Substitutions in a minibinder against a Parasutterella thioesterase

The starting design is a 91-residue minibinder that lays its second strand along a strand of its target, the Tol-pal system-associated acyl-CoA thioesterase from Parasutterella, with a helix on either side. All structures and binding outcomes here are computational estimates, and none has been measured.

Target sequence: MTEAYFDLPVRVYYEDTDCARVVYYANYLKFMERARTEWLRALGWSQEELYQRHRIVFVVAEAKVRYIRPAHLDDELIVRARISDCRRASFCFTQEILRAGEKLASGEIRCGVLNADTFRPTAMPEEMSAKFKELLIS

Starting design: GAALLAQVEEMYDALRAEVESIEDYLFPGFKRLGYSVRVEITADEEELSVTLVVVLYKDGSDDDDDDDDDDGEITLADLLDEAYDDDDDDN

Modelled complex:
Amino acid sequence: MTEAYFDLPVRVYYEDTDCARVVYYANYLKFMERARTEWLRALGWSQEELYQRHRIVFVVAEAKVRYIRPAHLDDELIVRARISDCRRASFCFTQEILRAGEKLASGEIRCGVLNADTFRPTAMPEEMSAKFKELLIS
Amino acid sequence: GAALLAQVEEMYDALRAEVESIEDYLFPGFKRLGYSVRVEITADEEELSVTLVVVLYKDGSDDDDDDDDDDGEITLADLLDEAYDDDDDDN
């Protein structure tokens, strides 16, 4: 049994940093979102297809991010995601941002599943739910 | 100390400014259903952390009140949790 997680390499660009060449704090959330999106694609689900065929969209309902030390211009980061909870209309990620193995930030992200037309909570496809539950092993 | 407090305040200010400029675009479907969206942001100086919570406000704000029968406000996370029991076959 192996731990299931997804790593996305991200290079820090000028556009990501403030005048002190430090990553703007809000951009950590954007990096975390990219990692989640790419993981879903690697598992076989694009958010565009979920929208068109299943009439669902994902939204972030809640996020907590802990900042440990700054990322800087030209750093190569690993943005890691693990699934930490899976329910019928929501799922959670635990995420980290690493630089050469050193943790710079961590996050807990709760995502909701909504019907794209009514914007009410709805179930994710059963196939997806089953896969997320397989990946929930920590 | 005071340096850590200044860092947390800077994090809060930067996140608040970025989110505030796009709040109404984060969840456009909710606007069509008559909700306004606000992202509430809380900083915790001891943990060096920031928490964001999506809150939905009902458009009937001319019913004027925020607290009469509370049709005004709910967190999105709570709404999602209420839906969790709907078709659960875990009985």
């Amino acid at each position: 049994m192996t731990e299931a997680y997804f790593d996305l390499p991200v290079r820090v660009y000028y556009e990501d940093t403030d005048c002190a060449r430090v990553v703007y704090y809000a951009n950590y959330l954007k990096f975390m979102e990219r990692a989640r999106t790419e993981w879903l694609r690697a598992l076989g689900w694009s958010q565009e297809e979920l929208y068109q065929r299943h009439r669902i969209v994902f939204v972030v309902a809640e996020a907590k991010v802990r900042y440990i030390r700054p990322a800087h211009l030209d750093d190569e980061l690993i943005v890691r995601a693990r699934i930490s909870d899976c329910r019928r209309a929501s799922f959670c990620f635990t995420q980290e941002i690493l630089r050469a193995g050193e943790k710079l930030a961590s996050g807990e992200i709760r995502c909701g599943v909504l019907n794209a037309d009514t914007f009410r909570p709805t179930a994710m496809p059963e196939e997806m739910s089953a896969k997320f539950k397989e990946l929930l092993i920590s | 100390g005071a340096a850590l407090l200044a860092q947390v305040e800077e994090m809060y200010d930067a996140l608040r400014a970025e989110v505030e400029s796009i709040e109404d675009y984060l969840f456009p479907g909710f606007k069509r259903l008559g909700y306004s969206v606000r992202v509430e942001i809380t900083a915790d100086e001891e943990e060096l952390s920031v928490t964001l919570v999506v809150v939905l406000y009902k458009d009937g704000s001319d019913d004027d009140d925020d607290d009469d029968d509370d049709d005004g406000e709910i967190t999105l996370a709570d709404l999602l949790d209420e839906a969790y029991d709907d078709d659960d076959d875990d009985n």

Binder residues Leu48, Val50, Leu52 and Val54 form backbone hydrogen bonds with target Tyr67, Val65, Ala63 and Ala61, respectively, and this pairing defines the strand's register. The first helix rests against target Tyr24, Tyr25, Ala26 and Leu29, while the second covers target Pro121 and forms salt bridges with nearby arginines. Each mutant is built on the best design so far, called the template, and compared with it.

Against the starting template, the mutant carrying F27M, V53H, V54L and L79V ranks about equally for predicted binding. Binder His53 adds a hydrogen bond to target Glu62, Leu54 keeps the old contacts with target Ala61, and Met27 makes no steady contact. The shorter Val79 nearly loses touch with target Pro121. Gains and losses may cancel, and the template is unchanged.

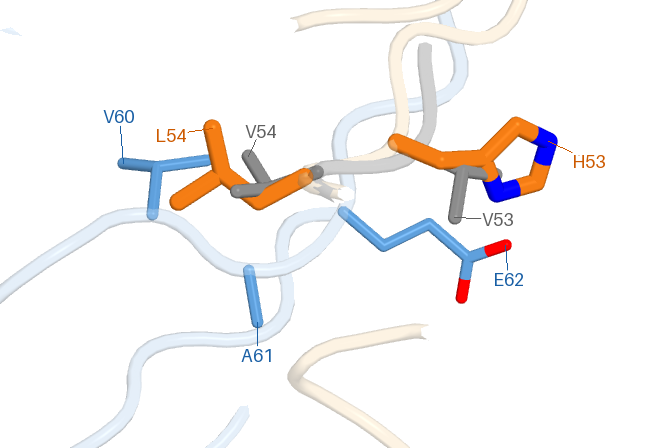
V54L and V53H near target Val60, Ala61 and Glu62, with old side chains gray, new ones orange and target residues blue. These views use one predicted model apiece and draw its polar contacts as dashes; the discussion ignores those that don't recur across predictions.

T51V is a predicted loss for binding. Replacing the hydroxyl with a methyl group lets binder residue 51 pack against target Lys64, which it previously only grazed. However, the binder shifts, breaking its Glu18 salt bridge to target Lys30 and pulling its Phe30 off target Leu114 and Phe119. The local gain apparently does not cover these losses.

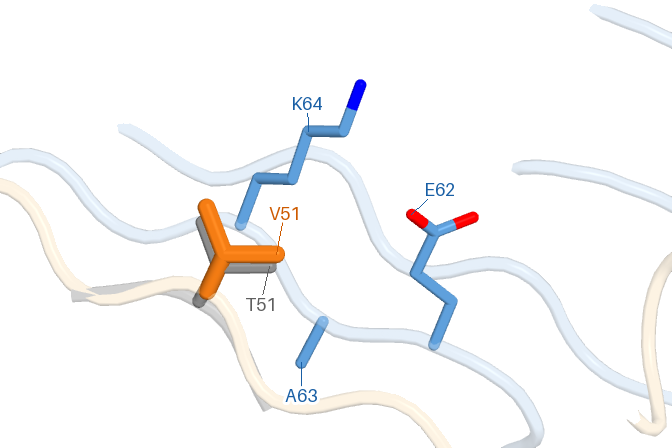
T51V beside target Glu62, Ala63 and Lys64.

With L15M, L52M, L79Y and Y84F together, the mutant is expected to bind more tightly than the template. The strand slips by two residues, so that binder Met52 pairs with target Val65 instead of Ala63, and its flexible side chain reaches target Leu29 and Tyr67. Binder Met15 moves from target Ala26 and Leu29 to the rings of Tyr25 and Tyr67. Binder Tyr79 stays on target Pro121, and Phe84, lacking the old hydroxyl, extends its packing from target Arg88 to Ala89, Thr122 and Ala123. Broader nonpolar contact plausibly explains the gain, although no single substitution can be credited. All four enter the template.

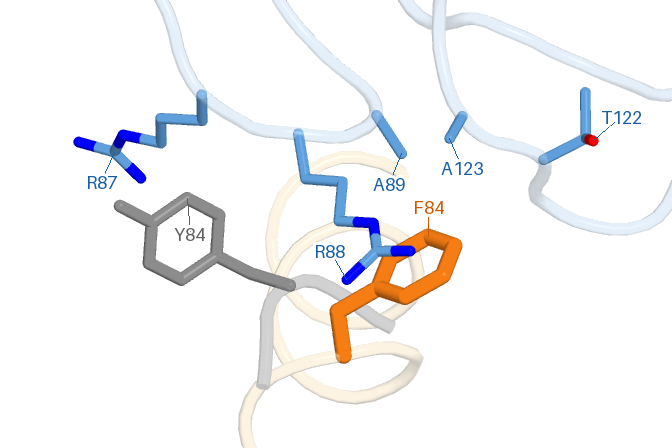
Y84F among target Arg87, Arg88, Ala89, Thr122 and Ala123.

Compared with this new template, T51S ranks far lower for predicted binding. Without the threonine methyl group, the binder residue hardly reaches target Lys64, and the strand returns to its original register. Since valine also fared poorly on the earlier template, the position may need both the branching and the hydroxyl of threonine.

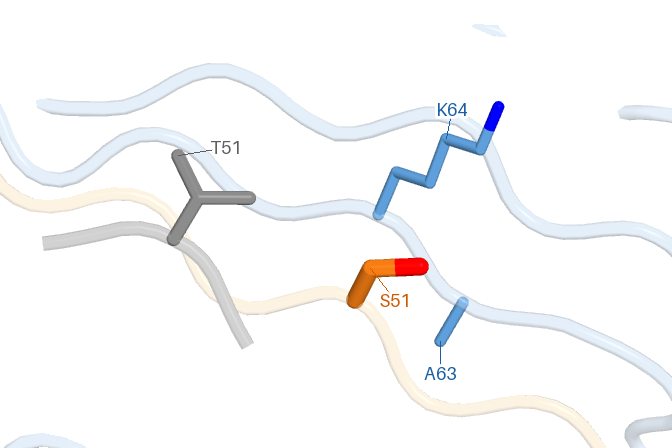
T51S near target Ala63 and Lys64, with the old binder overlaid on the new pose.

The combination S49I, V55E, L56Y and D81Q is a large predicted loss. Binder Ile49 finds target Lys64, but Glu55 gives up packing against target Glu62, whose negative charge it shares. Binder Tyr56 loses both the backbone bond and the packing that leucine made with target Ala61. Neutral Gln81 keeps a hydrogen bond to target Arg87 in place of a salt bridge. The register again reverts.

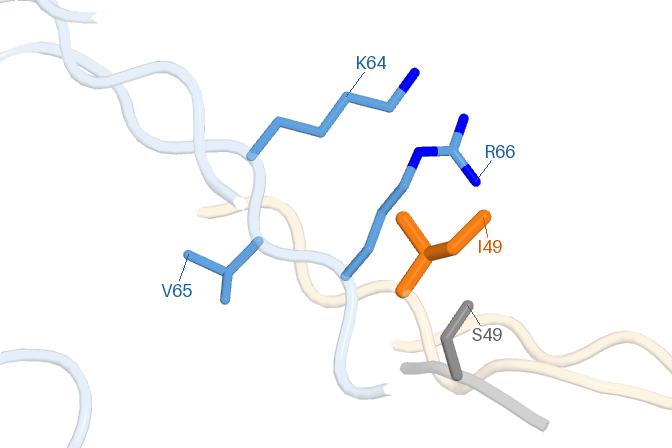
S49I beside target Lys64, Val65 and Arg66, with the old binder overlaid on the new pose.

When Y25F, M52L, L56F and F84I are evaluated together, the result is a much looser binder in the model. Binder Phe25 moves from target Lys30 to Phe119, Leu52 pairs with target Ala63 as it did at the start, and Phe56 leaves target Ala61. Binder Ile84 retains target Arg88 and Ala89 but misses Thr122 and Ala123, suggesting that this patch suits a broad ring.

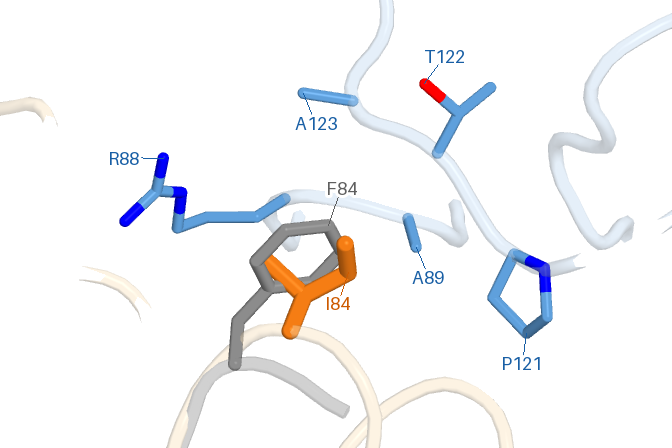
F84I among target Arg88, Ala89, Pro121, Thr122 and Ala123.

The mutant with M52Q, V53T, V55F and G60K ranks far below the template in predicted binding. Glutamine is about as long as methionine but polar, and binder Gln52 abandons the packing against target Leu29 and Tyr67. Binder Thr53 trades packing on target Lys64 for a hydrogen bond to Glu62, Phe55 loses its hold on that glutamate, and Lys60 finds no partner. The new hydrogen bond seems a poor return for the lost packing.

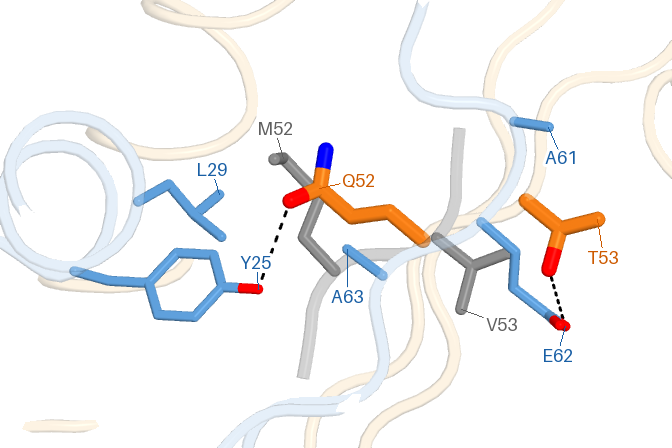
M52Q and V53T near target Tyr25, Leu29, Ala61, Glu62 and Ala63, with the old binder overlaid on the new pose.

Together, Q7R, M52F, D62G and D81A are a heavy loss for computed binding. Binder Phe52 preserves the backbone bond to target Val65 and packs against Tyr67, but no longer reaches Leu29. Binder Arg7 makes no steady contact. Removing binder Asp62 and Asp81 eliminates salt bridges to target Arg120 and Arg87, so lost charge pairing may matter as much as the new ring.

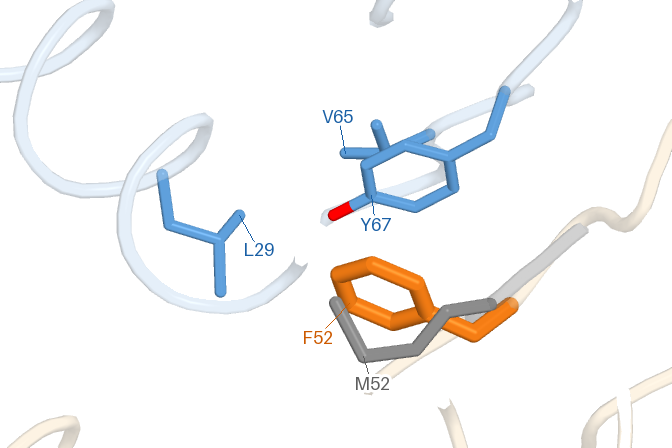
M52F among target Leu29, Val65 and Tyr67.

Tested alone, L48I gives what is probably a looser binder, though the prediction is uncertain. Binder Leu48 only brushed target Tyr67, whereas Ile48 packs against it and pairs with its backbone. That pairing belongs to the original register, and the accompanying shift takes binder Met15 off target Tyr67 and Glu18 off target Tyr24. One residue's improved contact can thus cost others theirs.

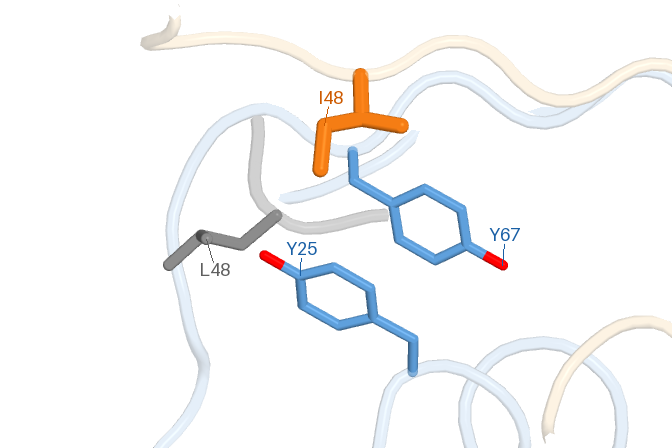
L48I near target Tyr25 and Tyr67, with the old binder overlaid on the new pose.

Relative to the template, the mutant carrying I22K, Y35R, V50I and L76I ranks far lower for predicted binding. Charged Lys22 loses the binder's packing against nonpolar target Ala26 and Leu29, and Arg35 loses a hydrogen bond to the backbone of target Phe119. Binder Ile50 touches target Tyr67 without the former backbone bond, while Ile76 stays on target Ala61. The shifted binder thus loses anchors in several places at once.

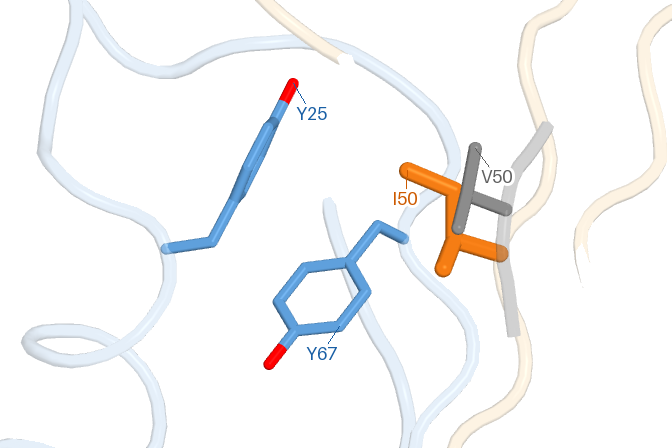
V50I near target Tyr25 and Tyr67.

E18D is a loss for predicted binding. Binder Glu18 packs against target Tyr24 and Tyr25 and hydrogen-bonds to the backbone of Tyr25 and Ala26. Aspartate has the same charge but is one methylene shorter, and it keeps none of these contacts as the binder shifts. Reach appears to be what matters here.

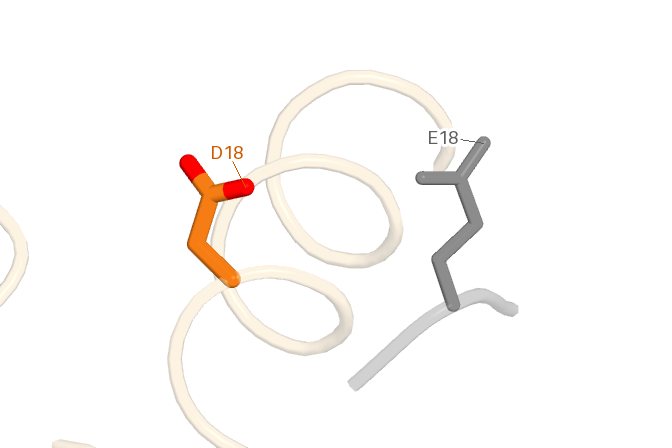
E18D with the old binder overlaid on the new pose and no target residue close enough to draw.

With S49G, the mutant is expected to bind more tightly than the template. Serine and glycine both make only glancing contact with target Arg66 and Tyr67. Elsewhere, binder Glu47 gains a backbone hydrogen bond to target Arg66 and Ala77 packs against target Glu62, while Asp81 loses some packing on target Arg87. Removing the side chain may let the strand settle, although the contacts at position 49 do not explain the gain. Gly49 joins the template.

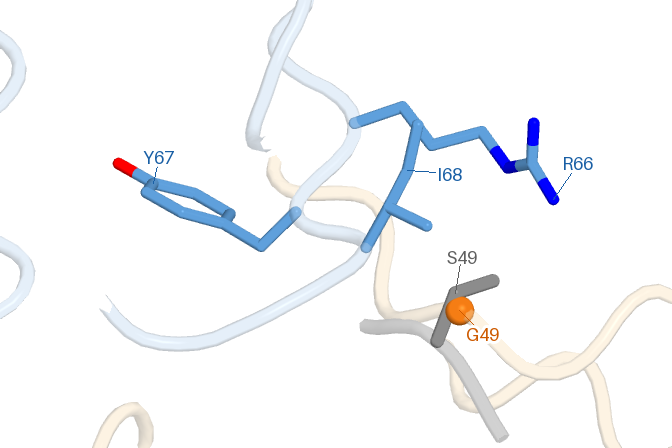
S49G beside target Arg66, Tyr67 and Ile68.

Against the updated template, the mutant with T51A, M52H, L56D and Y79A ranks far lower for predicted binding. Binder Ala51 leaves target Lys64 and takes over the backbone bond to Val65. Binder His52 turns to target Glu62 and Lys64, vacating the nonpolar patch of Leu29, Val65 and Tyr67. Binder Asp56 loses target Ala61, and Ala79 gives up a hydrogen bond to target Arg120 and most of its contact with Pro121.

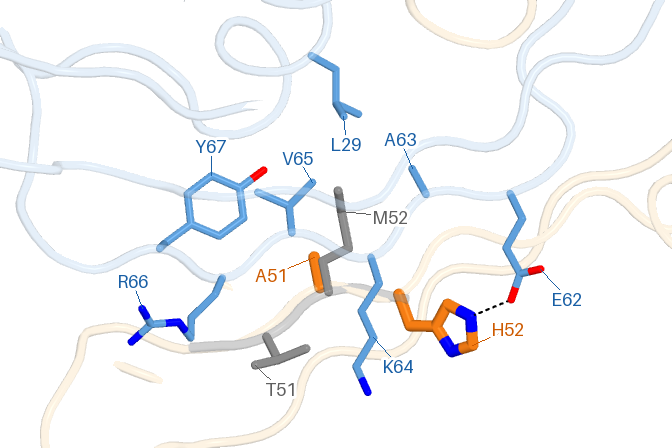
M52H and T51A near target Leu29 and the strand from Glu62 to Tyr67.

The set Y25A, L26S, L56D and D90L is a large predicted loss. Binder Tyr25 had packed against target Leu29 and Lys30 and hydrogen-bonded to Glu33, while binder Leu26 covered target Leu29 and Val60. Their small replacements keep none of this. Binder Asp56 again leaves target Ala61, and Leu90 makes no steady contact. The strand slips back, plausibly because the binder has lost so much nonpolar support.

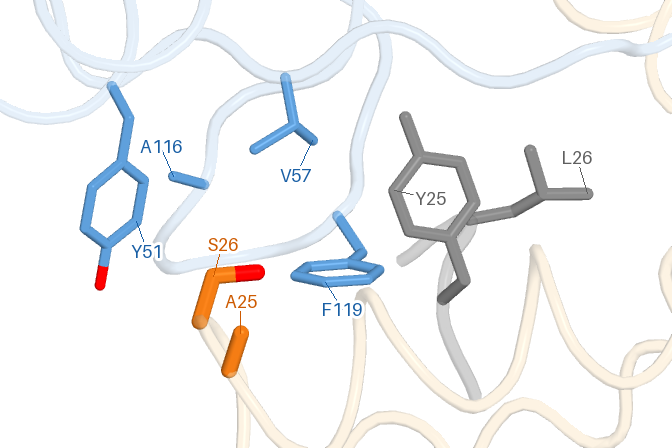
Y25A and L26S near target Tyr51, Val57, Ala116 and Phe119, with the old binder overlaid on the new pose.

Evaluating M15F yields a looser binder in the model. The binder's new ring sits against target Leu29 and Val65 instead of Tyr25 and Tyr67, and the shift draws binder Glu18 away from target Tyr24. The original leucine also lay toward target Leu29, so an unbranched, flexible chain may be best able to reach the two tyrosines.

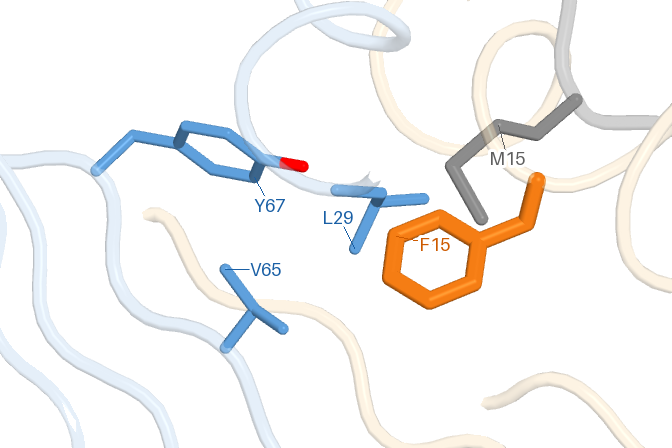
M15F among target Leu29, Val65 and Tyr67, with the old binder overlaid on the new pose.

The mutant combining A14F, F27W, V53A and L56I ranks below the template for predicted binding. Binder Phe14 lies on target Ala26, where alanine had fitted against Tyr25. Binder Trp27 loses target Val59, Ala53 loses target Lys64, and Ile56 loses target Ala61. All four are nonpolar, which suggests that size and shape count as well as hydrophobicity.

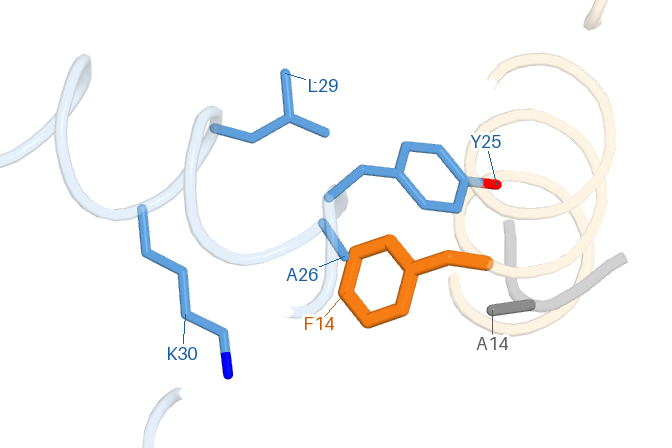
A14F near target Tyr25, Ala26, Leu29 and Lys30, with the old binder overlaid on the new pose.

I22H is a predicted loss for binding. Binder His22 keeps contact with target Ala26 but not Leu29, and nearby binder Tyr25 loses its contacts with target Leu29 and Glu33. As with the earlier lysine, a polar side chain seems ill suited to this nonpolar surface.

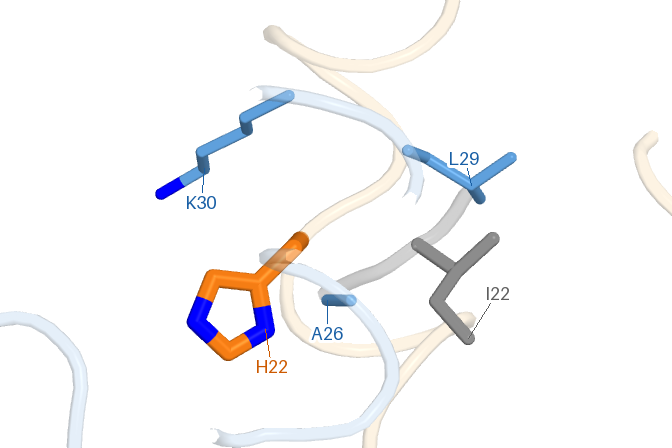
I22H beside target Ala26, Leu29 and Lys30.

With D86E, the mutant is expected to bind more loosely than the template. Neither acid makes steady contact with the target, yet the binder shifts and its Met15 leaves target Tyr25 and Tyr67. The contacts do not reveal why this substitution has such an effect.

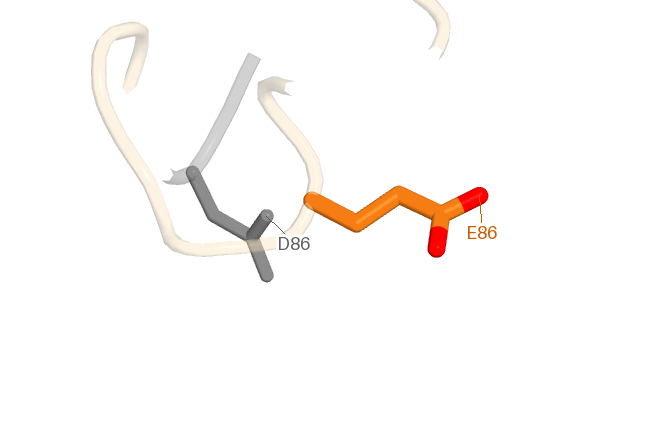
D86E, with no target residue close enough to draw.

The best design overall carries L15M, S49G, L52M, L79Y and Y84F. It ranks far above the starting design for predicted binding, and its interface is modelled with confidence.

Final design: GAALLAQVEEMYDAMRAEVESIEDYLFPGFKRLGYSVRVEITADEEELGVTMVVVLYKDGSDDDDDDDDDDGEITLADYLDEAFDDDDDDN

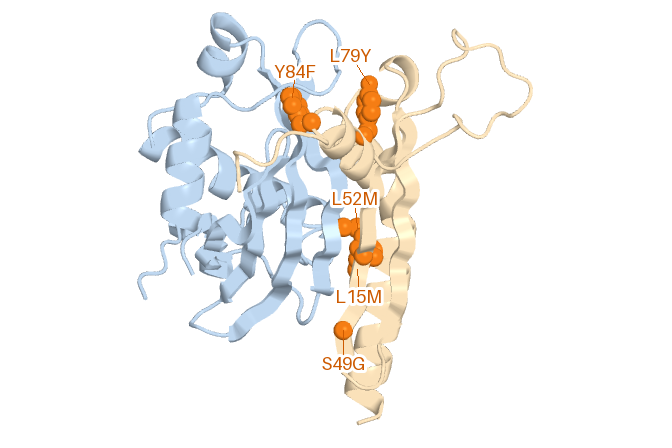
The final complex, with the target pale blue, the binder pale orange and side chains that differ from the start shown as orange spheres.

The predictions favor a strand that pairs binder residues 50, 52, 54 and 56 with target Tyr67, Val65, Ala63 and Ala61. Along it they prefer glycine at 49, threonine at 51 against target Lys64, methionine at 52 in the nonpolar patch around target Leu29, and leucine at 56. On the binder's first helix, they favor flexible Met15 against target Tyr25 and Tyr67, Glu18 long enough to reach the target backbone, and nonpolar bulk at 22, 25 and 26. At the other end, binder Tyr79 covers target Pro121, Phe84 spreads over target Ala89, Thr122 and Ala123, and Asp81 pairs with target Arg87. Support is firmest at binder positions 15, 18, 22, 49 and 51, where substitutions were tested singly. The predictions argue against polar groups on the nonpolar patches, against shortening side chains that reach the target, and against gaining one contact at the cost of the strand's register or the first helix's seating.